# Mutating a nanobody against the Cdc73 C-terminal domain

Our starting design was a 119-residue nanobody that sat against the loops and helices of its target, mainly through CDR2 and CDR3. That target was a cell division control protein 73 (Cdc73) C-terminal domain-containing protein from the leotiomyceta fungi.

Target sequence: MSKPLSSTVSSKRSDPIILLSPSASSLLRMSNIKTFLDTGLFVPPDHPTLSTQTTANLLHITRTMPSLGEKPFRFILVDSPEHFKPDYWSRVVAVFTTGQIWQFRGYKWREPQELFGHVLGVYVGEKGLPIPTEVKGWGSGVKSFAVERWDERAHGTNVEQETRMSRRWRDREIVEEVWRSIEGYMRGRGEWKR

Starting nanobody: QVQLQESGGGLVQAGGSLRLSCAASGITISSAAMAWYRQTPGKQRERIAIINVGGKTTYVDSVKGRFTISRDDAKNTMYLQMNSLIPEDTAVYYCNLIRLNGGVLSSFWGRGTQVTVSS

This is the structural model for those sequences.
Amino acid sequence: MSKPLSSTVSSKRSDPIILLSPSASSLLRMSNIKTFLDTGLFVPPDHPTLSTQTTANLLHITRTMPSLGEKPFRFILVDSPEHFKPDYWSRVVAVFTTGQIWQFRGYKWREPQELFGHVLGVYVGEKGLPIPTEVKGWGSGVKSFAVERWDERAHGTNVEQETRMSRRWRDREIVEEVWRSIEGYMRGRGEWKR
Amino acid sequence: QVQLQESGGGLVQAGGSLRLSCAASGITISSAAMAWYRQTPGKQRERIAIINVGGKTTYVDSVKGRFTISRDDAKNTMYLQMNSLIPEDTAVYYCNLIRLNGGVLSSFWGRGTQVTVSS
Repeated sequence: MSKPLSSTVSSKRSDPIILLSPSASSLLRMSNIKTFLDTGLFVPPDHPTLSTQTTANLLHITRTMPSLGEKPFRFILVDSPEHFKPDYWSRVVAVFTTGQIWQFRGYKWREPQELFGHVLGVYVGEKGLPIPTEVKGWGSGVKSFAVERWDERAHGTNVEQETRMSRRWRDREIVEEVWRSIEGYMRGRGEWKR
Repeated sequence: QVQLQESGGGLVQAGGSLRLSCAASGITISSAAMAWYRQTPGKQRERIAIINVGGKTTYVDSVKGRFTISRDDAKNTMYLQMNSLIPEDTAVYYCNLIRLNGGVLSSFWGRGTQVTVSS
């Protein structure tokens, strides 16, 4: 359920919206998206260091987009447009997808090819696995990214020392590429300048 | 320096109960996920119970209904209540702490405590 921000009265409106995939097969869901986009680390959405309960229908990430101005943007993240008013669709700056057609049934543009002519699509998969045929067929309106495969090491050797997940250093690079795509979309629209 | 110290193991008759404790120092457990593992000789260490950051618990089928993981954040200690013990529960039990902080995922282990269930 998305909370309408139009009820928040201020001198400037129209916080940008990022719409996540509702699919249980998505690598990025409400549970891990803030860790990914805000801290630059991929952990699986069911990881025990994340809450396994969805306690909020809406998340926020604050980020400065230098090509758009000095004031930071407050991005609204939701996984359903169920309560969108029609004008909210102009605020959507990215739609995450897994390539499943059923995702789009409740969207303003129910055909993915049409939707991604209006908004940026984002697909994030595992490095080394093929991009779904559906995603490739939707054209350049969907940008594809790949994160390193998750490798859970659950055992130790009697060592009481910190073990870090050192092979995740590339996650930040992917996250910054995703943000650059969002910034490029927003810049191309012209209405996001601050 | 993070340290995890298990206690409460020992010898117990089948059908009996034990309560394991894992006291943490150098780290606050309230921001972490914590788990119990067990290991028998020649086998890989098995995660049998986990309590996530939000407090939700998950168990493997072989202990579900008999074992209960819990934690007391004020005492910085995790527990495993083990009821209706059977000889197959004989193992070394390990405490594990997993923390996600500032984009860094860290894991810590205790030294283990022996549990032996006699018939």

Every structure and binding effect here is a model prediction, not an experimental finding. Numbering runs sequentially along each chain, with no antibody scheme.

One part of the site was the target loop carrying P48 and T49. The binder's A33, I50 and N52 gathered around the proline, its V53 made a backbone hydrogen bond to it, and its A33, V53, I98 and L100 rested against the threonine. Elsewhere, binder L105 nestled against target H47, W150 and M165, while binder S106, S107 and F108 ran along target E162 and T163. In the framework, R111 formed a salt bridge with target E160.

Each candidate was made by mutating the best design so far, then compared with it.

## 1. I98A+G103Y+S107L

Following I98A+G103Y+S107L, predicted binding was greatly reduced. In CDR3, I98 had leaned on target T49, G103 had grazed target T39 and L41, and S107 had shared a backbone hydrogen bond with target T163. The candidate could not be placed reliably, so lost packing at 98 and crowding at 103 remained guesses.

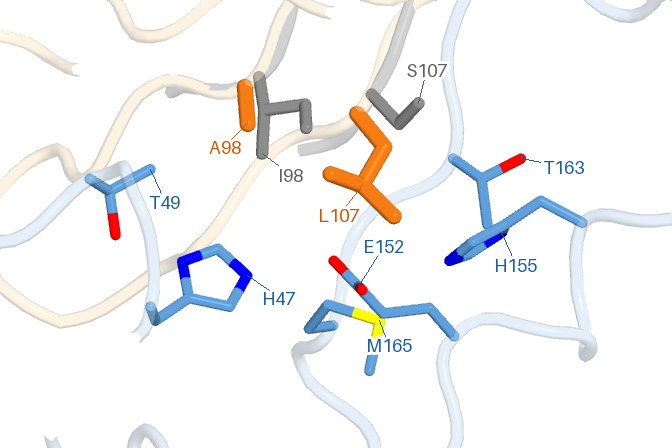
S107L and I98A near target T49, H155 and T163, with old side chains in gray, new ones in orange and target residues in blue. Here and below, any dashes link polar atoms that lie close in one sampled model; the text goes by what most predictions agree on, which may be fewer bonds.

## 2. L100F+G102S+L105F

As for L100F+G102S+L105F, the nanobody ended up binding far worse in the prediction. Binder L100 had touched target T35 and T49, G102 had skimmed target T39, and L105 had met target H47, W150 and M165. Rigid rings may have fitted badly where the leucines sat, but no trustworthy pose emerged to show it.

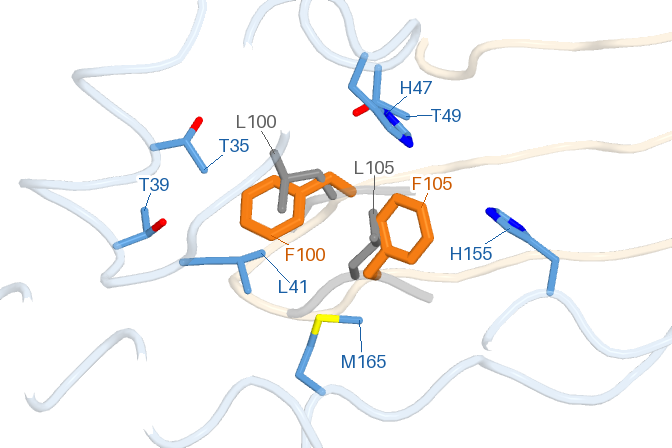
L100F and L105F among target T35, L41, H47, T49 and M165.

## 3. R99D

Computed against the starting design, R99D was strongly negative for binding. This CDR3 arginine had only brushed target T49, and the candidate had no dependable pose, so the contacts did not explain the loss. Reversing the charge may have disturbed the loop's own shape.

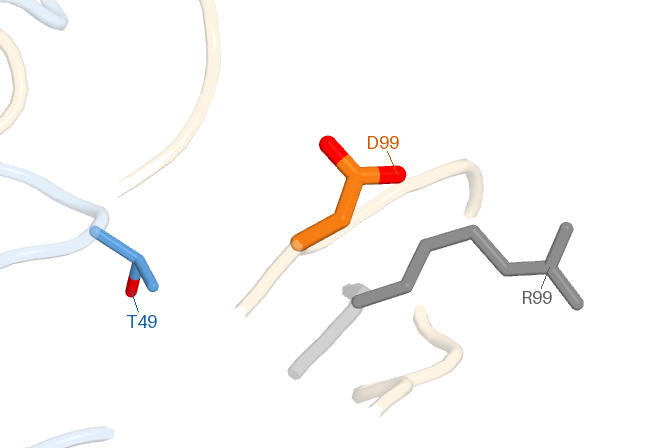
R99D beside target T49.

## 4. L100A+G103V+S107N

The model said L100A+G103V+S107N weakened the interface severely, leaving the binder's position uncertain. Alanine removed most of the side chain that had met target T35 and T49, valine replaced a flexible glycine, and asparagine enlarged the residue bonded to target T163. Any of these could have contributed.

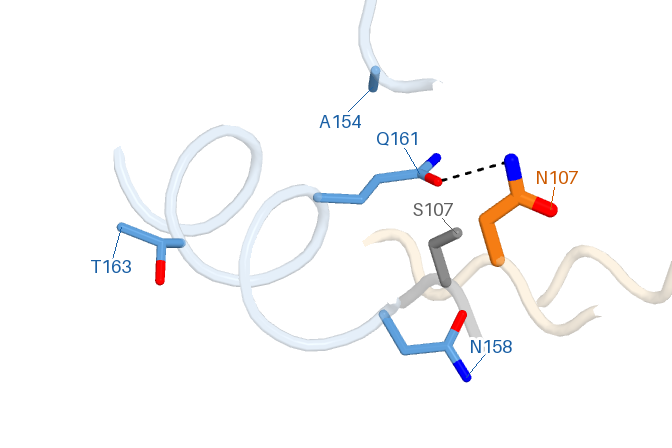
S107N with target A154, N158, Q161 and T163.

## 5. R99L+L100I+S107E

R99L+L100I+S107E yielded a binder expected to grip far less firmly than the starting design, which remained the best so far. It removed a positive charge near target T49, reshaped the neighboring binder leucine and added a negative charge near target T163. Like R99D, it made CDR3 more negative, but without a credible pose the cause stayed open.

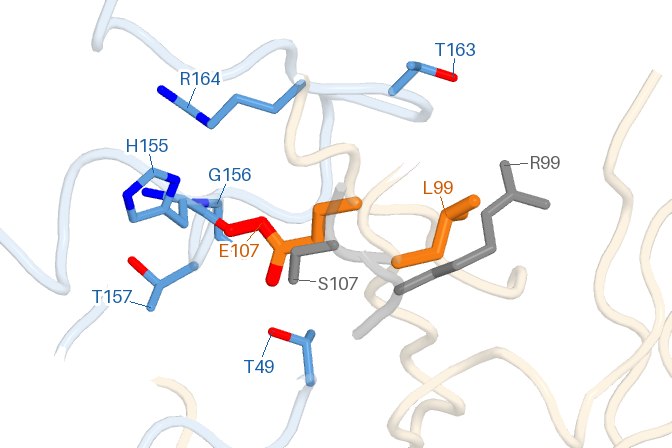
S107E and R99L with target T49, H155, T163 and R164.

## 6. S106G+S107Y+F108Y

Following S106G+S107Y+F108Y, predicted binding was enhanced. Binder Y107 reached a target helix, hydrogen bonding to E152 and lying against H155, while its backbone bond moved from target T163 to R164. Tyrosine suits such a spot, offering a ring to a histidine and a hydroxyl to a carboxylate.

Meanwhile, binder G106 gave up the serine's hydrogen bond to target E162, position 108 shifted from target E162 to T163, and binder L105 lost its packing with target M165. The credit belonged to the three mutations together, and all were carried forward.

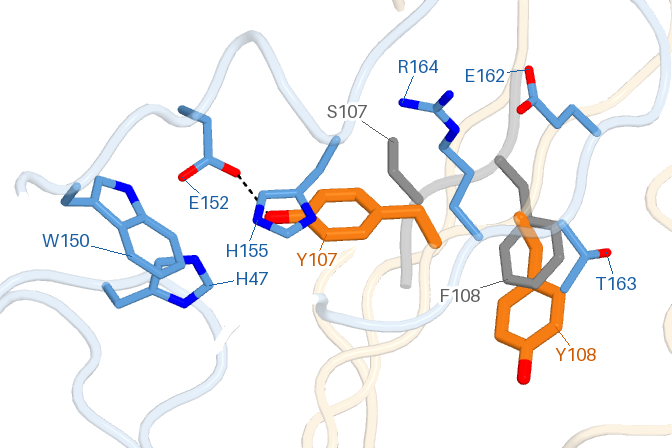
S107Y and F108Y with target E152, H155, E162, T163 and R164.

## 7. G103Y+L105I+G106Y

With G103Y+L105I+G106Y, modelled binding ended up far worse. Binder L105 had been nestled against target L41, H47 and W150, with a backbone bond to target S166, while both glycines made only glancing contact. Bulky rings and a β-branched isoleucine may have distorted this stretch of CDR3, though the new pose was too uncertain to tell.

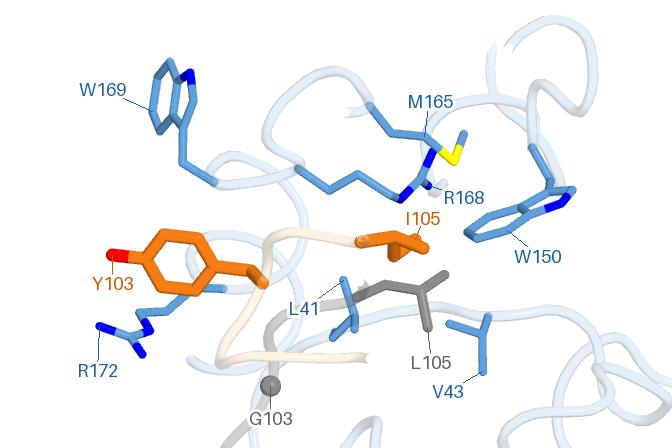
L105I and G103Y near target L41, V43, W150 and M165.

## 8. I98T+R99Q+Y107S

Computed against the best design so far, I98T+R99Q+Y107S was negative for binding. Returning binder position 107 to serine erased its contacts with target E152, H155 and R164. Packing on target T49 also thinned: binder T98 only grazed it and L100 no longer pressed against it, while Q99 stayed as peripheral as the arginine. Losses at either patch could have accounted for the decline.

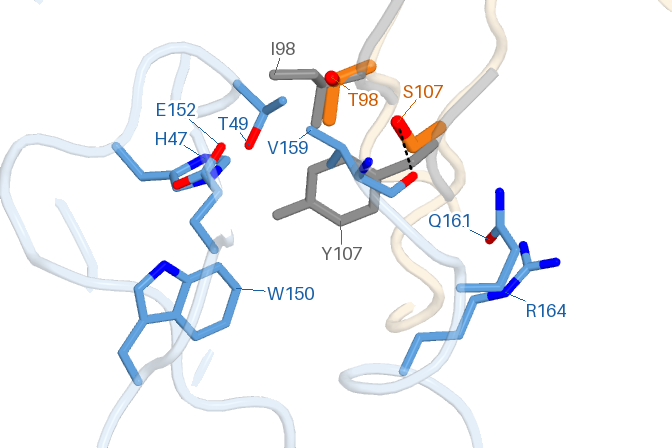
Y107S and I98T with target T49, W150, E152 and R164.

## 9. G54L

According to the model, G54L strengthened the interface. This CDR2 glycine had made no lasting contact, whereas leucine lay against target S51 and Q53, further along the loop the binder already held. Even polar residues offer carbon surface to a hydrophobic side chain, and that added packing probably explained the gain. G54L joined S106G+S107Y+F108Y in the best design so far.

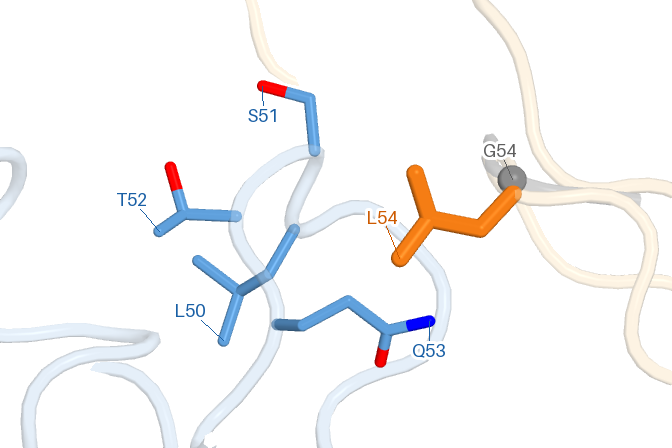
G54L beside target L50, S51, T52 and Q53.

## 10. N52M+I98N+G103V

N52M+I98N+G103V yielded a binder predicted to hold the target much less firmly. Binder N52 and I98 had supported target P48 and T49 respectively, and G103 had lain close to target T39 and L41. No reliable pose was found. A polar residue at 98 may have spoiled the packing, but the other mutations were suspects too.

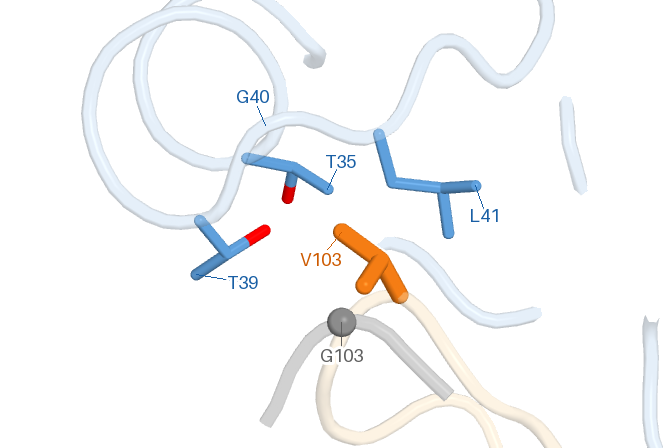
G103V laid onto the earlier design's pose, near target T35, T39, G40 and L41.

## 11. Y107R

Following Y107R, computed binding was reduced. One might have expected arginine to form a salt bridge with target E152, but it merely brushed target N158 and E162. The tyrosine's hydrogen bond to target E152 disappeared, along with its packing on that residue and H155. This single mutation gave direct support for the tyrosine's importance.

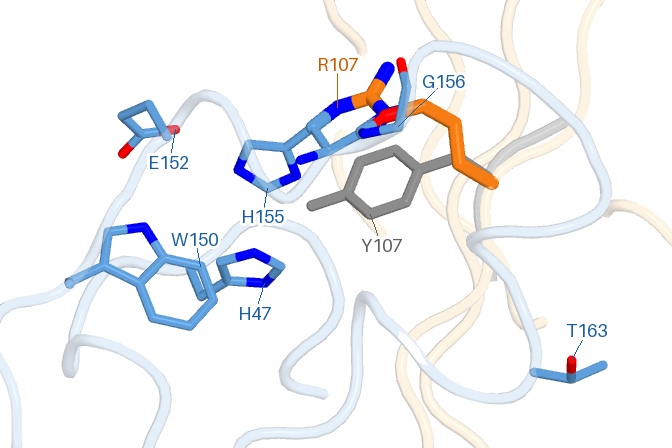
Y107R with target W150, E152, H155 and T163.

## 12. V53A

As for V53A, the nanobody ended up with weaker predicted binding. The CDR2 valine had rested on target T49 and S51 and made a backbone bond to target P48. Alanine kept only a faint touch on S51, and new packing there by binder N52 did not compensate. The valine side chain may therefore have helped hold its own backbone in bonding position.

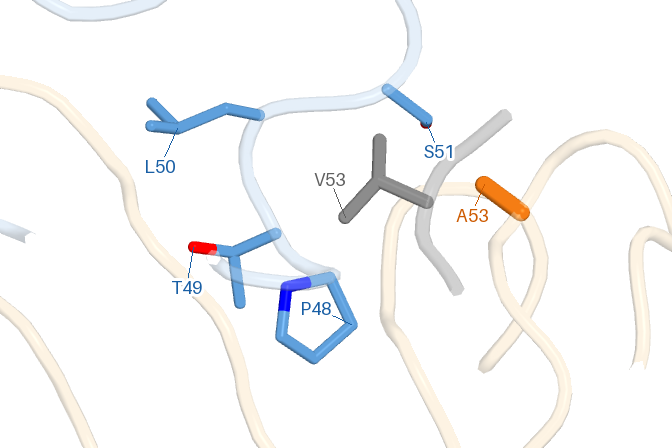
V53A beside target P48, T49, L50 and S51.

## 13. V104Q

Computed against the best design so far, V104Q was essentially flat for binding. The CDR3 valine had skimmed target R164, and glutamine just as lightly touched target L41 and M165. With so little contact, this position apparently accepted either a hydrophobic or a polar side chain. The valine was kept.

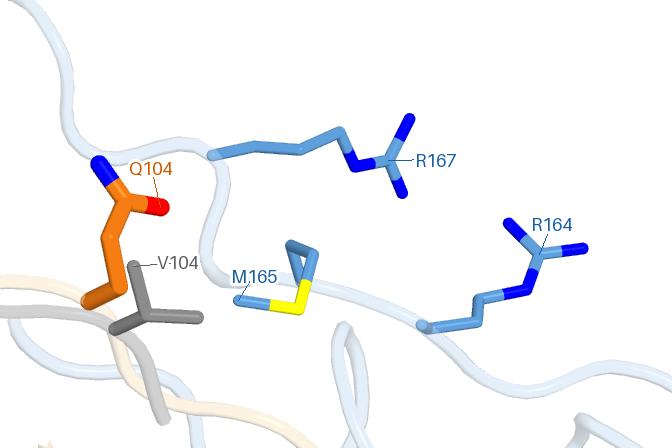
V104Q near target R164, M165 and R167.

## 14. L54G+L100I+G106D

The model said L54G+L100I+G106D weakened the interface greatly. The pose shifted, and binder I100 touched target T35, L41 and V43 as well as T49, while D106 only grazed target R164 and M165. However, glycine at 54 surrendered the packing on target S51 and Q53, binder V53 came off S51, and binder Y107 lost its hydrogen bond to target E152. Broader contact at one position apparently could not repay those losses.

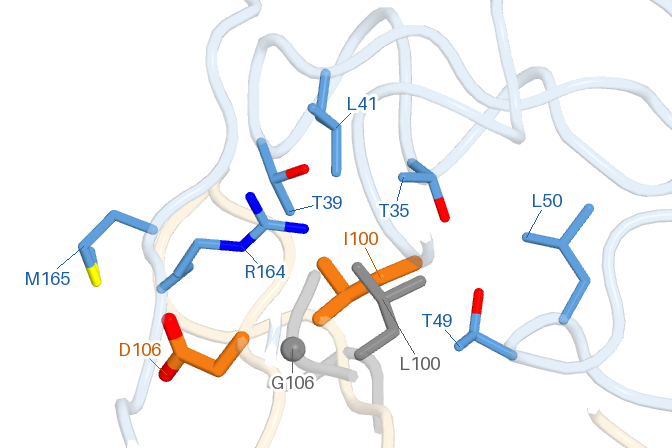
L100I and G106D with target T35, L41, T49, R164 and M165.

## 15. G103A+L105Y+Y107R

G103A+L105Y+Y107R yielded a binder with a far looser predicted grip and no well-defined pose. Y107R had already been unfavorable alone. The larger loss here suggested a further cost, from tyrosine where binder L105 had fitted against target H47, T49, W150 and M165, or from the added methyl group near target T39 and L41.

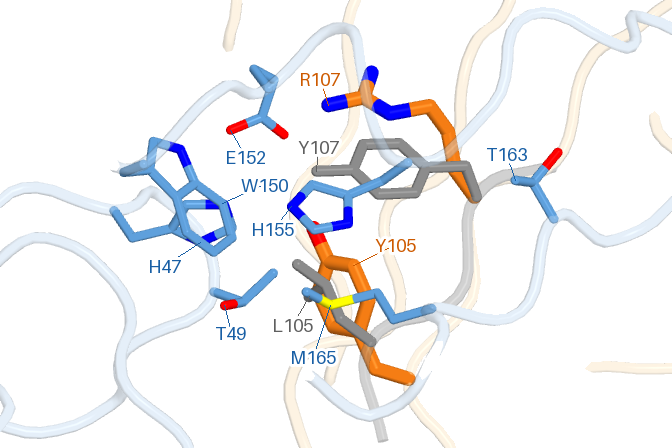
L105Y and Y107R laid onto the earlier design's pose, with target H47, W150, E152, H155 and M165.

## The resulting design

The overall best was candidate 9, carrying G54L+S106G+S107Y+F108Y. Its predicted binding was far better than the starting design's, with moderate confidence in the modelled interface.

Final nanobody: QVQLQESGGGLVQAGGSLRLSCAASGITISSAAMAWYRQTPGKQRERIAIINVLGKTTYVDSVKGRFTISRDDAKNTMYLQMNSLIPEDTAVYYCNLIRLNGGVLGYYWGRGTQVTVSS

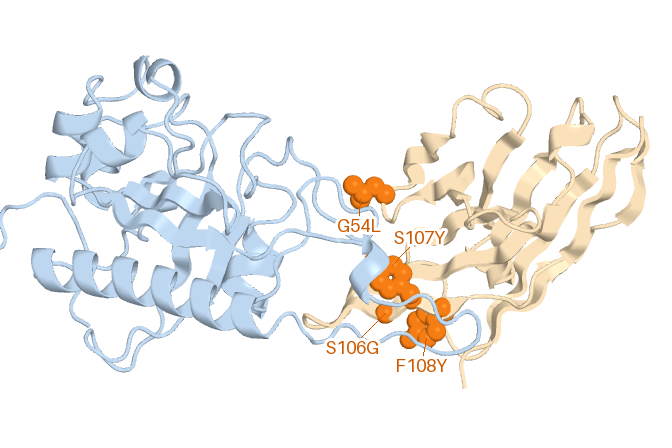
The final complex, with the target in pale blue, the binder in pale orange and the side chains changed by G54L+S106G+S107Y+F108Y as orange spheres.

## What this target wanted from a binder

The predictions favored close, largely aliphatic packing along the target loop from P48 to Q53. Binder A33, I50 and N52 surrounded the proline, I98 and L100 covered target T49, and V53 and L54 extended the hold to target S51 and Q53. Single mutations supported valine over alanine at 53 and leucine over glycine at 54.

In CDR3, they favored tyrosine at 107, facing target E152 and H155, where arginine was no substitute. Leucine at 105 met target H47, W150 and M165, and framework Y94 and W109 added aromatic packing on target V159. Binder position 104 tolerated glutamine.

The predictions argued against aspartate at binder position 99, despite the arginine's slight contact. Every candidate that altered I98, L100, G103 or L105 also fared worse, although always with other mutations present. The cautious choice was therefore to keep those aliphatic side chains and that glycine, and to add packing at the edge of the existing interface.